A tryptophan was the only aromatic residue in the site contacted on the target, a MazF family transcriptional regulator from Pseudonardiales-like strands and loops rich in charged side chains; its source is the order Pseudonocardiales. All structures and binding outcomes here were computed, and none was measured.

The target sequence was: MSTPAGRVQYGQVWVSRDEVMGPMNYLVVSSDAYNDAFGDRRIIAVEVDSRAVYEGTYREPIIDAGTAMLDRIVWVARSALQEQVAELHPHRHAAVAEQLRELIGN

The starting antibody Fv was: VH: QVQLVQSGAEVKKPGSSVKVSCKASGGSGTIFRISWVRQAPGQGLEYLGYIGLKNDYTNYNEKFKGRVTITADKSTSTAYMELSSLRSEDTAVYYCARLGNGGDSGEPSKGVWGQGTMVTVSS VL: DVVMTQSPLSLPVTLGQPASISCRSSQSLVNYDGDTFLNWFQQRPGQSPRRLIYKASNRDSGVPDRFSGSGSGTDFTLKISRVEAEDVGVYYCMQDFRFPPTFGQGTKLEIK

Computed backbone of the complex, before any changes:
């Protein structure tokens, strides 16, 4: 469903364009509750390898964005994210969230 | 499968504005970005700007500083480009295009260009 | 802005012979991940441009396998293994590494 302009949601792929590093894709993995409370400043995301689309352990394929690397969890300033460029398919939301929970703790 | 269909040719006087529409139809993929590119007669391609359709993010080529505005109407799947303070050198074919990514899981989305809209600026 | 320089600007070729078009960027088009932000477009006479190649070497859907792209960093090449009559047109490279995207001048391919 639609979201307000500029607000991020779980499962969205956003691009950050840095003049030195070039365009980089990030999959938002922070919950909608977190994003509502803190998302105007900070987002929790995973890096997306934009070179190829493949699957594997902790590797989630996202068409037109690359492969989300679920073990490469990063903290990203909201101001670094420019526009949404892709999305994790909704039927994958639960599976990806479970893999992330498995990575954190025991 | 995705098609971009643009509005018809326009003849404008210097100092006026033009607004070109670009309607997306067909295909099963999601479109995330629409770019606008122009081509003066017998010349190469020049990028104007884009709109990110999910969050209405816009970015404009500084060369057109303050003269270009890109918007979208999600209810009609239509993007718009408005160029103001027209000059004779703005005479060109204006294209909308999907140049970057924009689809669901699976195969990379196909690049798609509209048919072009001729804008002629003459006194 | 990133400057894109194509050569040659005019390319007469005999049917069935190979053709090669060069594109050079004023800076690297490779991001931190190693992805390359270089595209090739074909514009047949009287038509809109058509994407042939994305990410330097990937053919777009429906593009014949006689078209191939290669290169990295700042130097890129589009090759047509055997030119056919339908290949007449102007070919453009474009970078999408740094905003605004910029195009090469175009290479006009003609049949001798």
């Amino acid at each position: 469903m639609s979201t307000p302009a500029g607000r991020v949601q779980y499962g969205q792929v956003w691009v950050s364009r840095d003049e030195v590093m070039g365009p980089m894709n990030y999959l938002v993995v922070s919950s909608d509750a977190y994003n509502d409370a803190f998302g105007d400043r900070r987002i929790i995301a995973v890096e997306v390898d934009s070179r190829a689309v493949y699957e594997g352990t902790y590797r989630e394929p996202i068409i037109d964005a690359g492969t989300a690397m679920l073990d490469r969890i990063v903290w990203v300033a909201r101001s670094a994210l420019q526009e949404q460029v892709a999305e994790l398919h909704p039927h994958r939301h639960a599976a990806v969230a479970e893999q992330l929970r498995e990575l954190i703790g025991n | 499968q995705v098609q971009l269909v643009q509005s018809g040719a326009e003849v404008k006087k210097p100092g006026s504005s033009v607004k070109v529409s670009c309607k997306a139809s067909g295909g099963s993929g999601t479109i995330f970005r629409i770019s606008w590119v122009r081509q003066a007669p017998g010349q190469g391609l020049e990028y104007l700007g884009y709109i990110g359709l999910k969050n209405d993010y816009t970015n404009y080529n500084e060369k057109f500083k303050g003269r270009v505005t890109i918007t979208a109407d999600k209810s009609t799947s239509t993007a718009y480009m408005e160029l103001s303070s027209l000059r004779s050198e703005d005479t060109a074919v204006y294209y909308c295009a999907r140049l970057g990514n924009g689809g669901d899981s699976g195969e990379p989305s196909k690049g798609v260009w509209g048919q072009g809209t001729m804008v002629t600026v003459s006194s | 802005d990133v400057v894109m320089t194509q050569s040659p600007l005019s390319l007469p070729v005999t049917l069935g012979q190979p053709a090669s078009i060069s594109c050079r960027s004023s800076q690297s088009l490779v991001n931190y991940d190693g992805d390359t932000f270089l595209n090739w477009f074909q514009q047949r006479p009287g038509q809109s441009p058509r994407r042939l190649i994305y990410k330097a070497s990937n053919r777009d859907s429906g593009v014949p396998d006689r078209f191939s792209g290669s290169g990295s960093g700042t130097d890129f090449t589009l090759k047509i293994s055997r030119v056919e009559a339908e290949d007449v047109g102007v070919y453009y490279c474009m970078q999408d590494f740094r905003f605004p995207p910029t195009f090469g001048q175009g290479t006009k391919l003609e049949i001798k």

Numbering is sequential along each chain. Binder residues are marked VH or VL, and unmarked residues belong to the target.

Step 1 combined VH F32->L, VH G102->S and VH G103->T. The CDR-H1 phenylalanine had rested on the strand from Q84 to E87, and both CDR-H3 glycines had hydrogen-bonded to D64 through their backbones. The variant came out far behind in the prediction, with no reliable placement on the target. Lost aromatic packing or a less flexible loop could have been responsible.

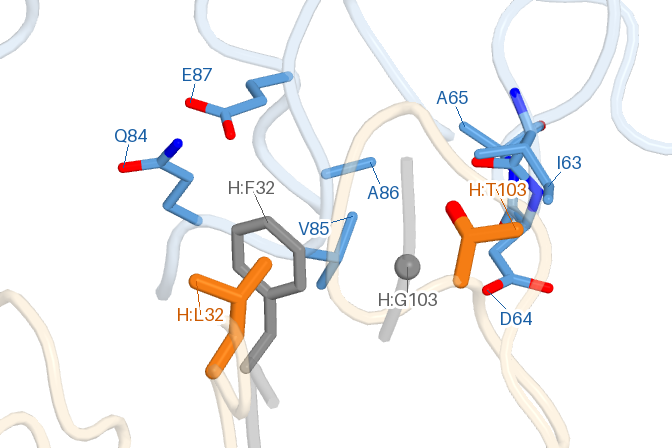
VH F32->L and VH G103->T laid onto the earlier pose near D64 and Q84 to E87, with old side chains gray, new ones orange and target residues blue. Only one of the repeated predictions is pictured each time, with dashes for its possible hydrogen bonds; only those that persist from model to model count as bonds in the text.

Step 2 made VH N55->S in CDR-H2, where asparagine had packed against W14 and E83 and hydrogen-bonded to the Q82 backbone. The modelled interface deteriorated. Serine only grazed P4 and E83, and was probably too short to replace the amide.

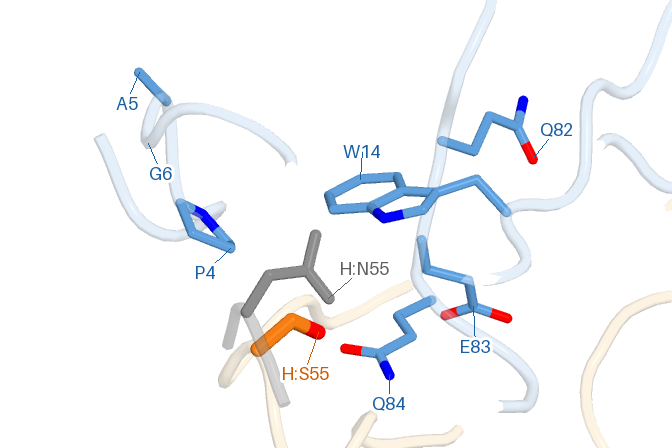
VH N55->S beside W14, Q82 and E83.

In step 3, VH E107->L replaced a CDR-H3 glutamate that had brushed I63 and D64. This was expected to hurt. Leucine lay against S50 and R51 and formed a backbone hydrogen bond with D64, while VH Y50 lost its bond to R17. These mixed changes did not clearly explain the result.

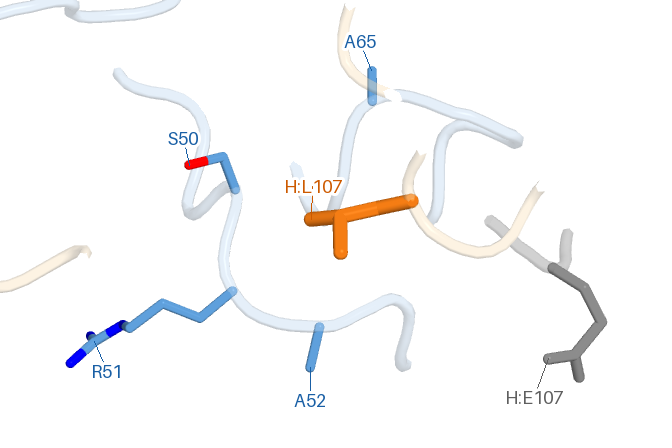
VH E107->L near S50 and R51, with the old binder laid onto the new pose.

Step 4, VL F97->L, removed a CDR-L3 ring that had covered G22 and P23. The modelled interface deteriorated sharply, and no dependable pose emerged. Glycine and proline offer a shallow surface that probably suited a flat ring better than a branched side chain.

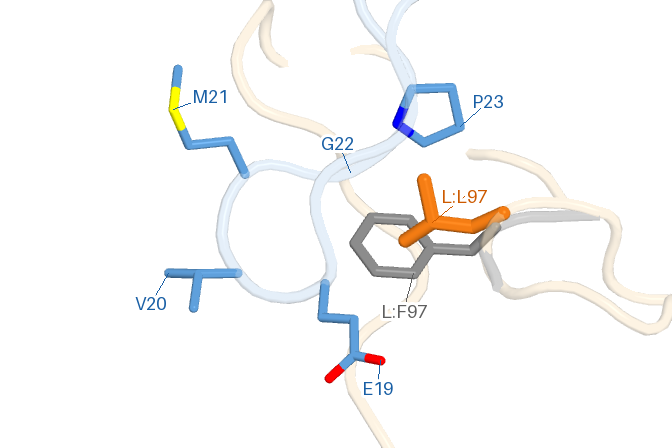
VL F97->L laid onto the earlier pose beside G22 and P23.

Step 5 introduced VL N31->Y in CDR-L1, where asparagine had touched G22 and hydrogen-bonded to the P23 backbone. The variant fell far behind in the prediction and could not be positioned with confidence. Tyrosine may have been too bulky to fit against this loop.

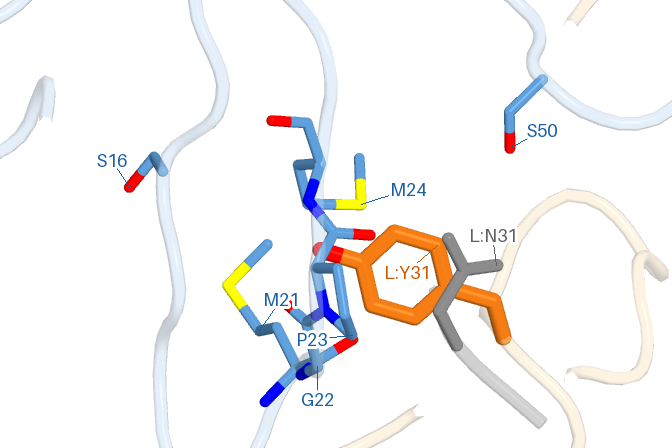
VL N31->Y laid onto the earlier pose near G22, P23 and S50.

Step 6 paired VH D104->G in CDR-H3 with VL F99->L in CDR-L3. The aspartate had skimmed I63, and the phenylalanine had made no consistent contact. The modelled interface improved, and the pair entered the running best. Leucine packed against R17, glycine lightly touched S50, and VL K55 bonded to the R51 backbone, although VH Y50 lost its R17 bond and VH N101 its packing on D64. Either the leucine contact or reduced negative charge near D64 may have helped.

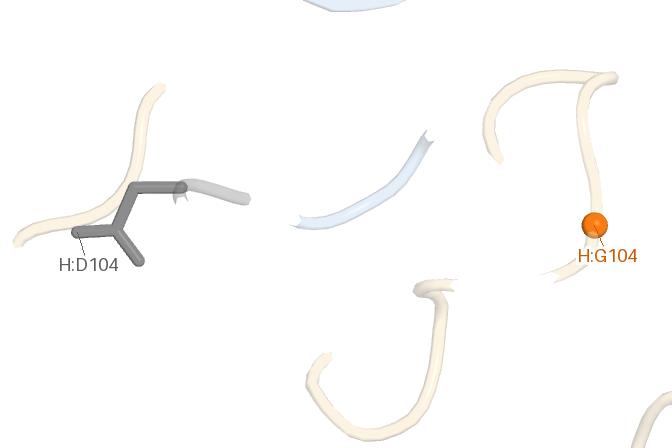
VH D104->G, with the old binder laid onto the new pose and no target residue near enough to draw.

In step 7, VL R98->K altered a CDR-L3 arginine that had packed and formed a salt bridge with E19. The prediction was essentially unchanged, and arginine stayed. Lysine kept the salt bridge, suggesting that either positive side chain served.

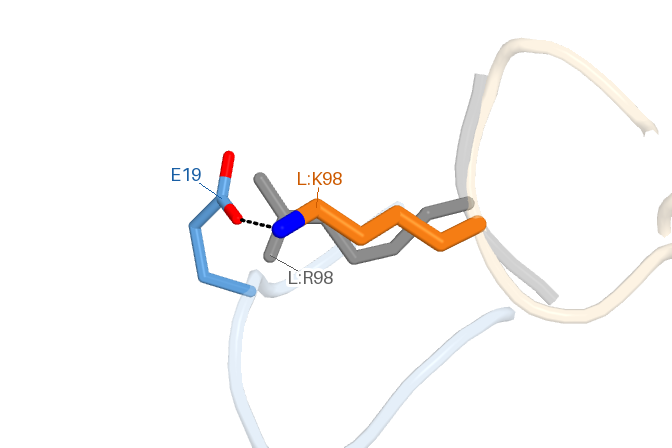
VL R98->K beside E19.

Step 8 made VL D33->W in CDR-L1. The aspartate had sat near the similarly charged D49, with its backbone bonded to R51. Tryptophan came out ahead in the prediction and was carried forward. It kept that bond, added one to the V48 backbone, and packed against M24, V48, D49, R51 and R72. The replacement probably relieved charge repulsion while covering more surface.

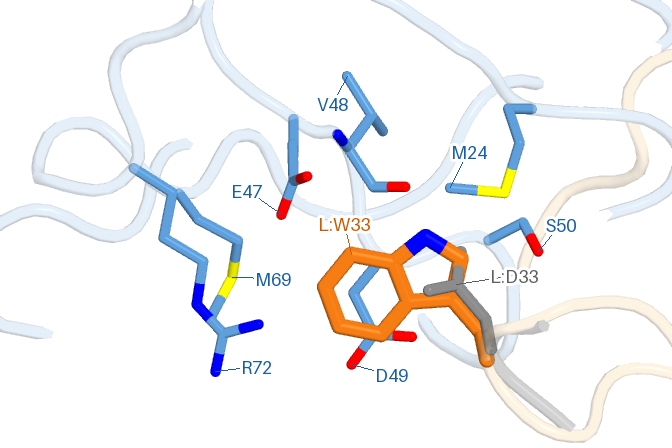
VL D33->W among M24, V48, D49 and R72.

Step 9, VH R33->I, replaced a CDR-H1 arginine that had formed a salt bridge with E83 while lying near the positive R17. It was expected to hurt greatly, and the complex had no trustworthy pose. Pairing with E83 apparently outweighed any repulsion from R17.

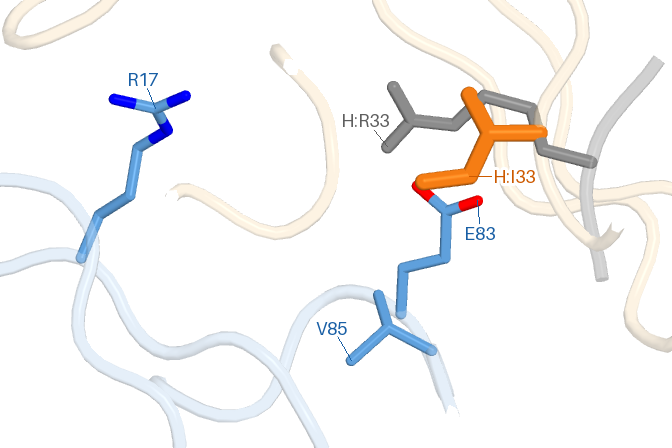
VH R33->I near R17, E83 and V85.

Step 10 tried VH T30->I in CDR-H1, where threonine had scarcely reached E87. The variant came out about level in the prediction and was not kept. Isoleucine made equally marginal contact, as might be expected at the interface rim.

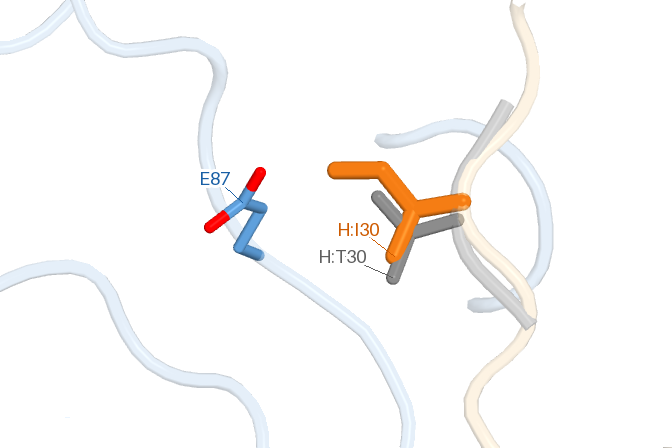
VH T30->I beside E87.

Step 11 combined VH T30->R, VH T58->H in CDR-H2 and VL F37->L in CDR-L1. The first threonine had grazed E87, the second S2 and T3, and the phenylalanine had rested on P23. The modelled interface deteriorated markedly. Arginine brushed D64 without pairing with E87, histidine found no steady partner, and leucine still met P23. Hydrogen bonds also shifted in CDR-H3, suggesting a wider disturbance that could not be assigned to one replacement.

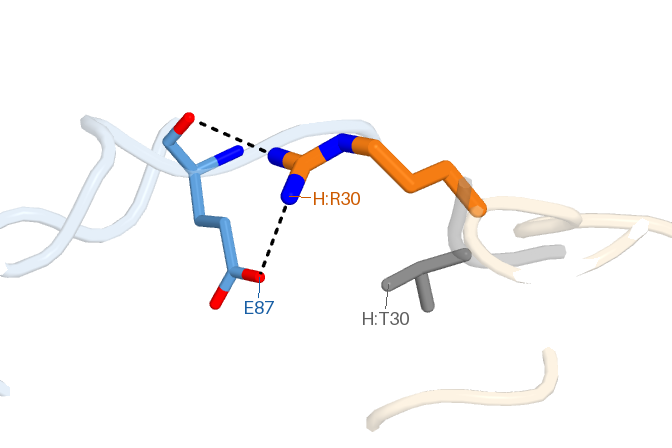
VH T30->R shown with E87.

Step 12 brought together VH Y57->F in CDR-H2 with VL D35->S and VL T36->I in CDR-L1. Tyrosine had packed against S2, Q82 and E83 and bonded to Q82; aspartate had touched S50 and R51 and bonded to S50; threonine had lacked a stable contact. The combination came out ahead in the prediction and became the running best. Phenylalanine stayed against Q82 and E83, serine kept the aspartate's packing and bonded to the S50 backbone, and isoleucine remained unengaged. Removing another negative charge facing the D49 region may have helped, but no replacement was tested alone.

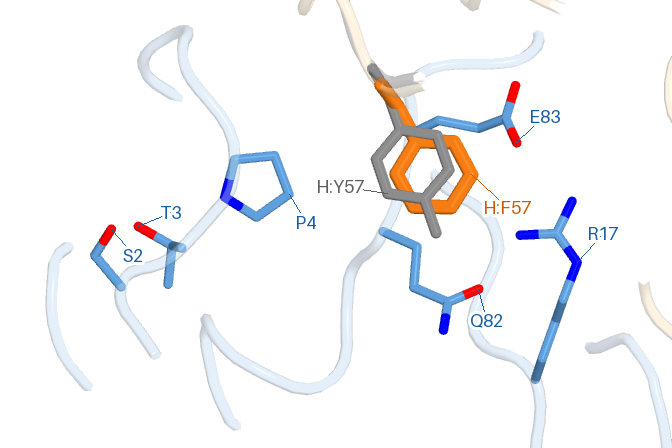
VH Y57->F near S2, Q82 and E83.

Step 13 repeated VH T30->I, with threonine now hydrogen-bonded to E87. The prediction hardly moved, and threonine was retained. Isoleucine only skimmed E87, so the bond seemed to contribute little.

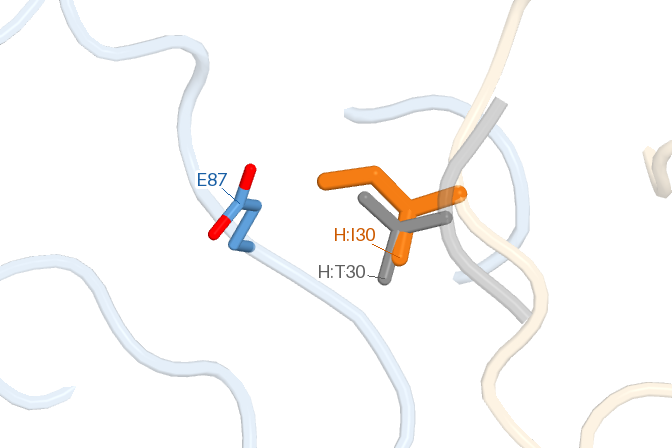
VH T30->I next to E87.

Step 14 made the reversions VH F57->Y and VL W33->D. Phenylalanine had lain on Q82 and E83, and tryptophan had spanned M24, V48, D49, R51 and R72. The pair came out far behind in the prediction. Tyrosine kept the same packing, whereas aspartate bonded to S50 but lost the broad contact and again placed negative charge near D49. Together with step 8, this pointed to the tryptophan's removal as the likelier cause.

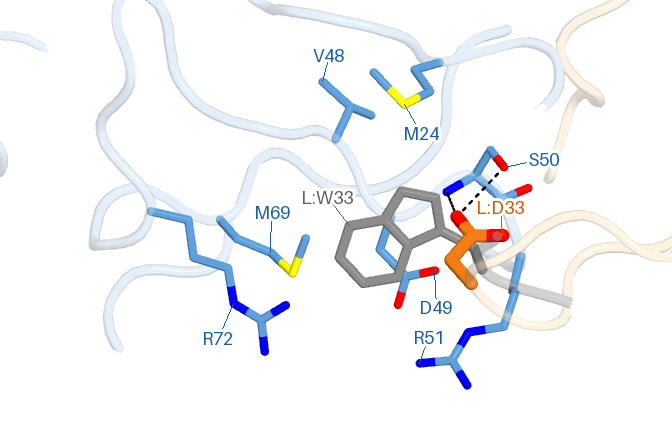
VL W33->D among M24, V48, D49, R51 and R72.

The best design overall came from step 12 and stood far ahead of the start in the prediction, with a confidently modelled interface. It carried VH Y57->F, VH D104->G, VL D33->W, VL D35->S, VL T36->I and VL F99->L.

Its sequence was: VH: QVQLVQSGAEVKKPGSSVKVSCKASGGSGTIFRISWVRQAPGQGLEYLGYIGLKNDFTNYNEKFKGRVTITADKSTSTAYMELSSLRSEDTAVYYCARLGNGGGSGEPSKGVWGQGTMVTVSS VL: DVVMTQSPLSLPVTLGQPASISCRSSQSLVNYWGSIFLNWFQQRPGQSPRRLIYKASNRDSGVPDRFSGSGSGTDFTLKISRVEAEDVGVYYCMQDFRLPPTFGQGTKLEIK

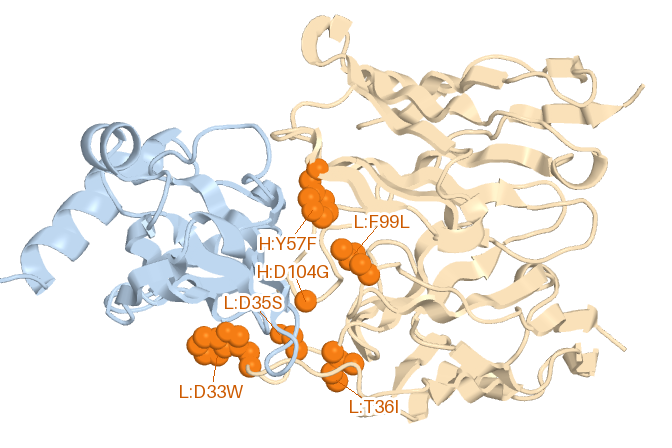
The whole final complex, with the target pale blue, the binder pale orange and side chains that differ from the start as orange spheres.

Against this target, the predictions favored tryptophan at VL 33 over the M24 and D49 patch, an aromatic ring at VL 97 on G22 and P23, and arginine at VH 33 opposite E83. They preferred asparagine at VL 31 and VH 55, where it bonded to the target backbone. Either positive residue served at VL 98, and VH 30 accepted threonine or isoleucine. Support for phenylalanines at VH 32, VH 57 and VL 37, leucine at VL 99, serine at VL 35 and the CDR-H3 glycines came only from grouped replacements. The predictions argued against acidic side chains near D49, bulk at VL 31, leucine at VH 107, and exchanging well-packed rings for smaller side chains.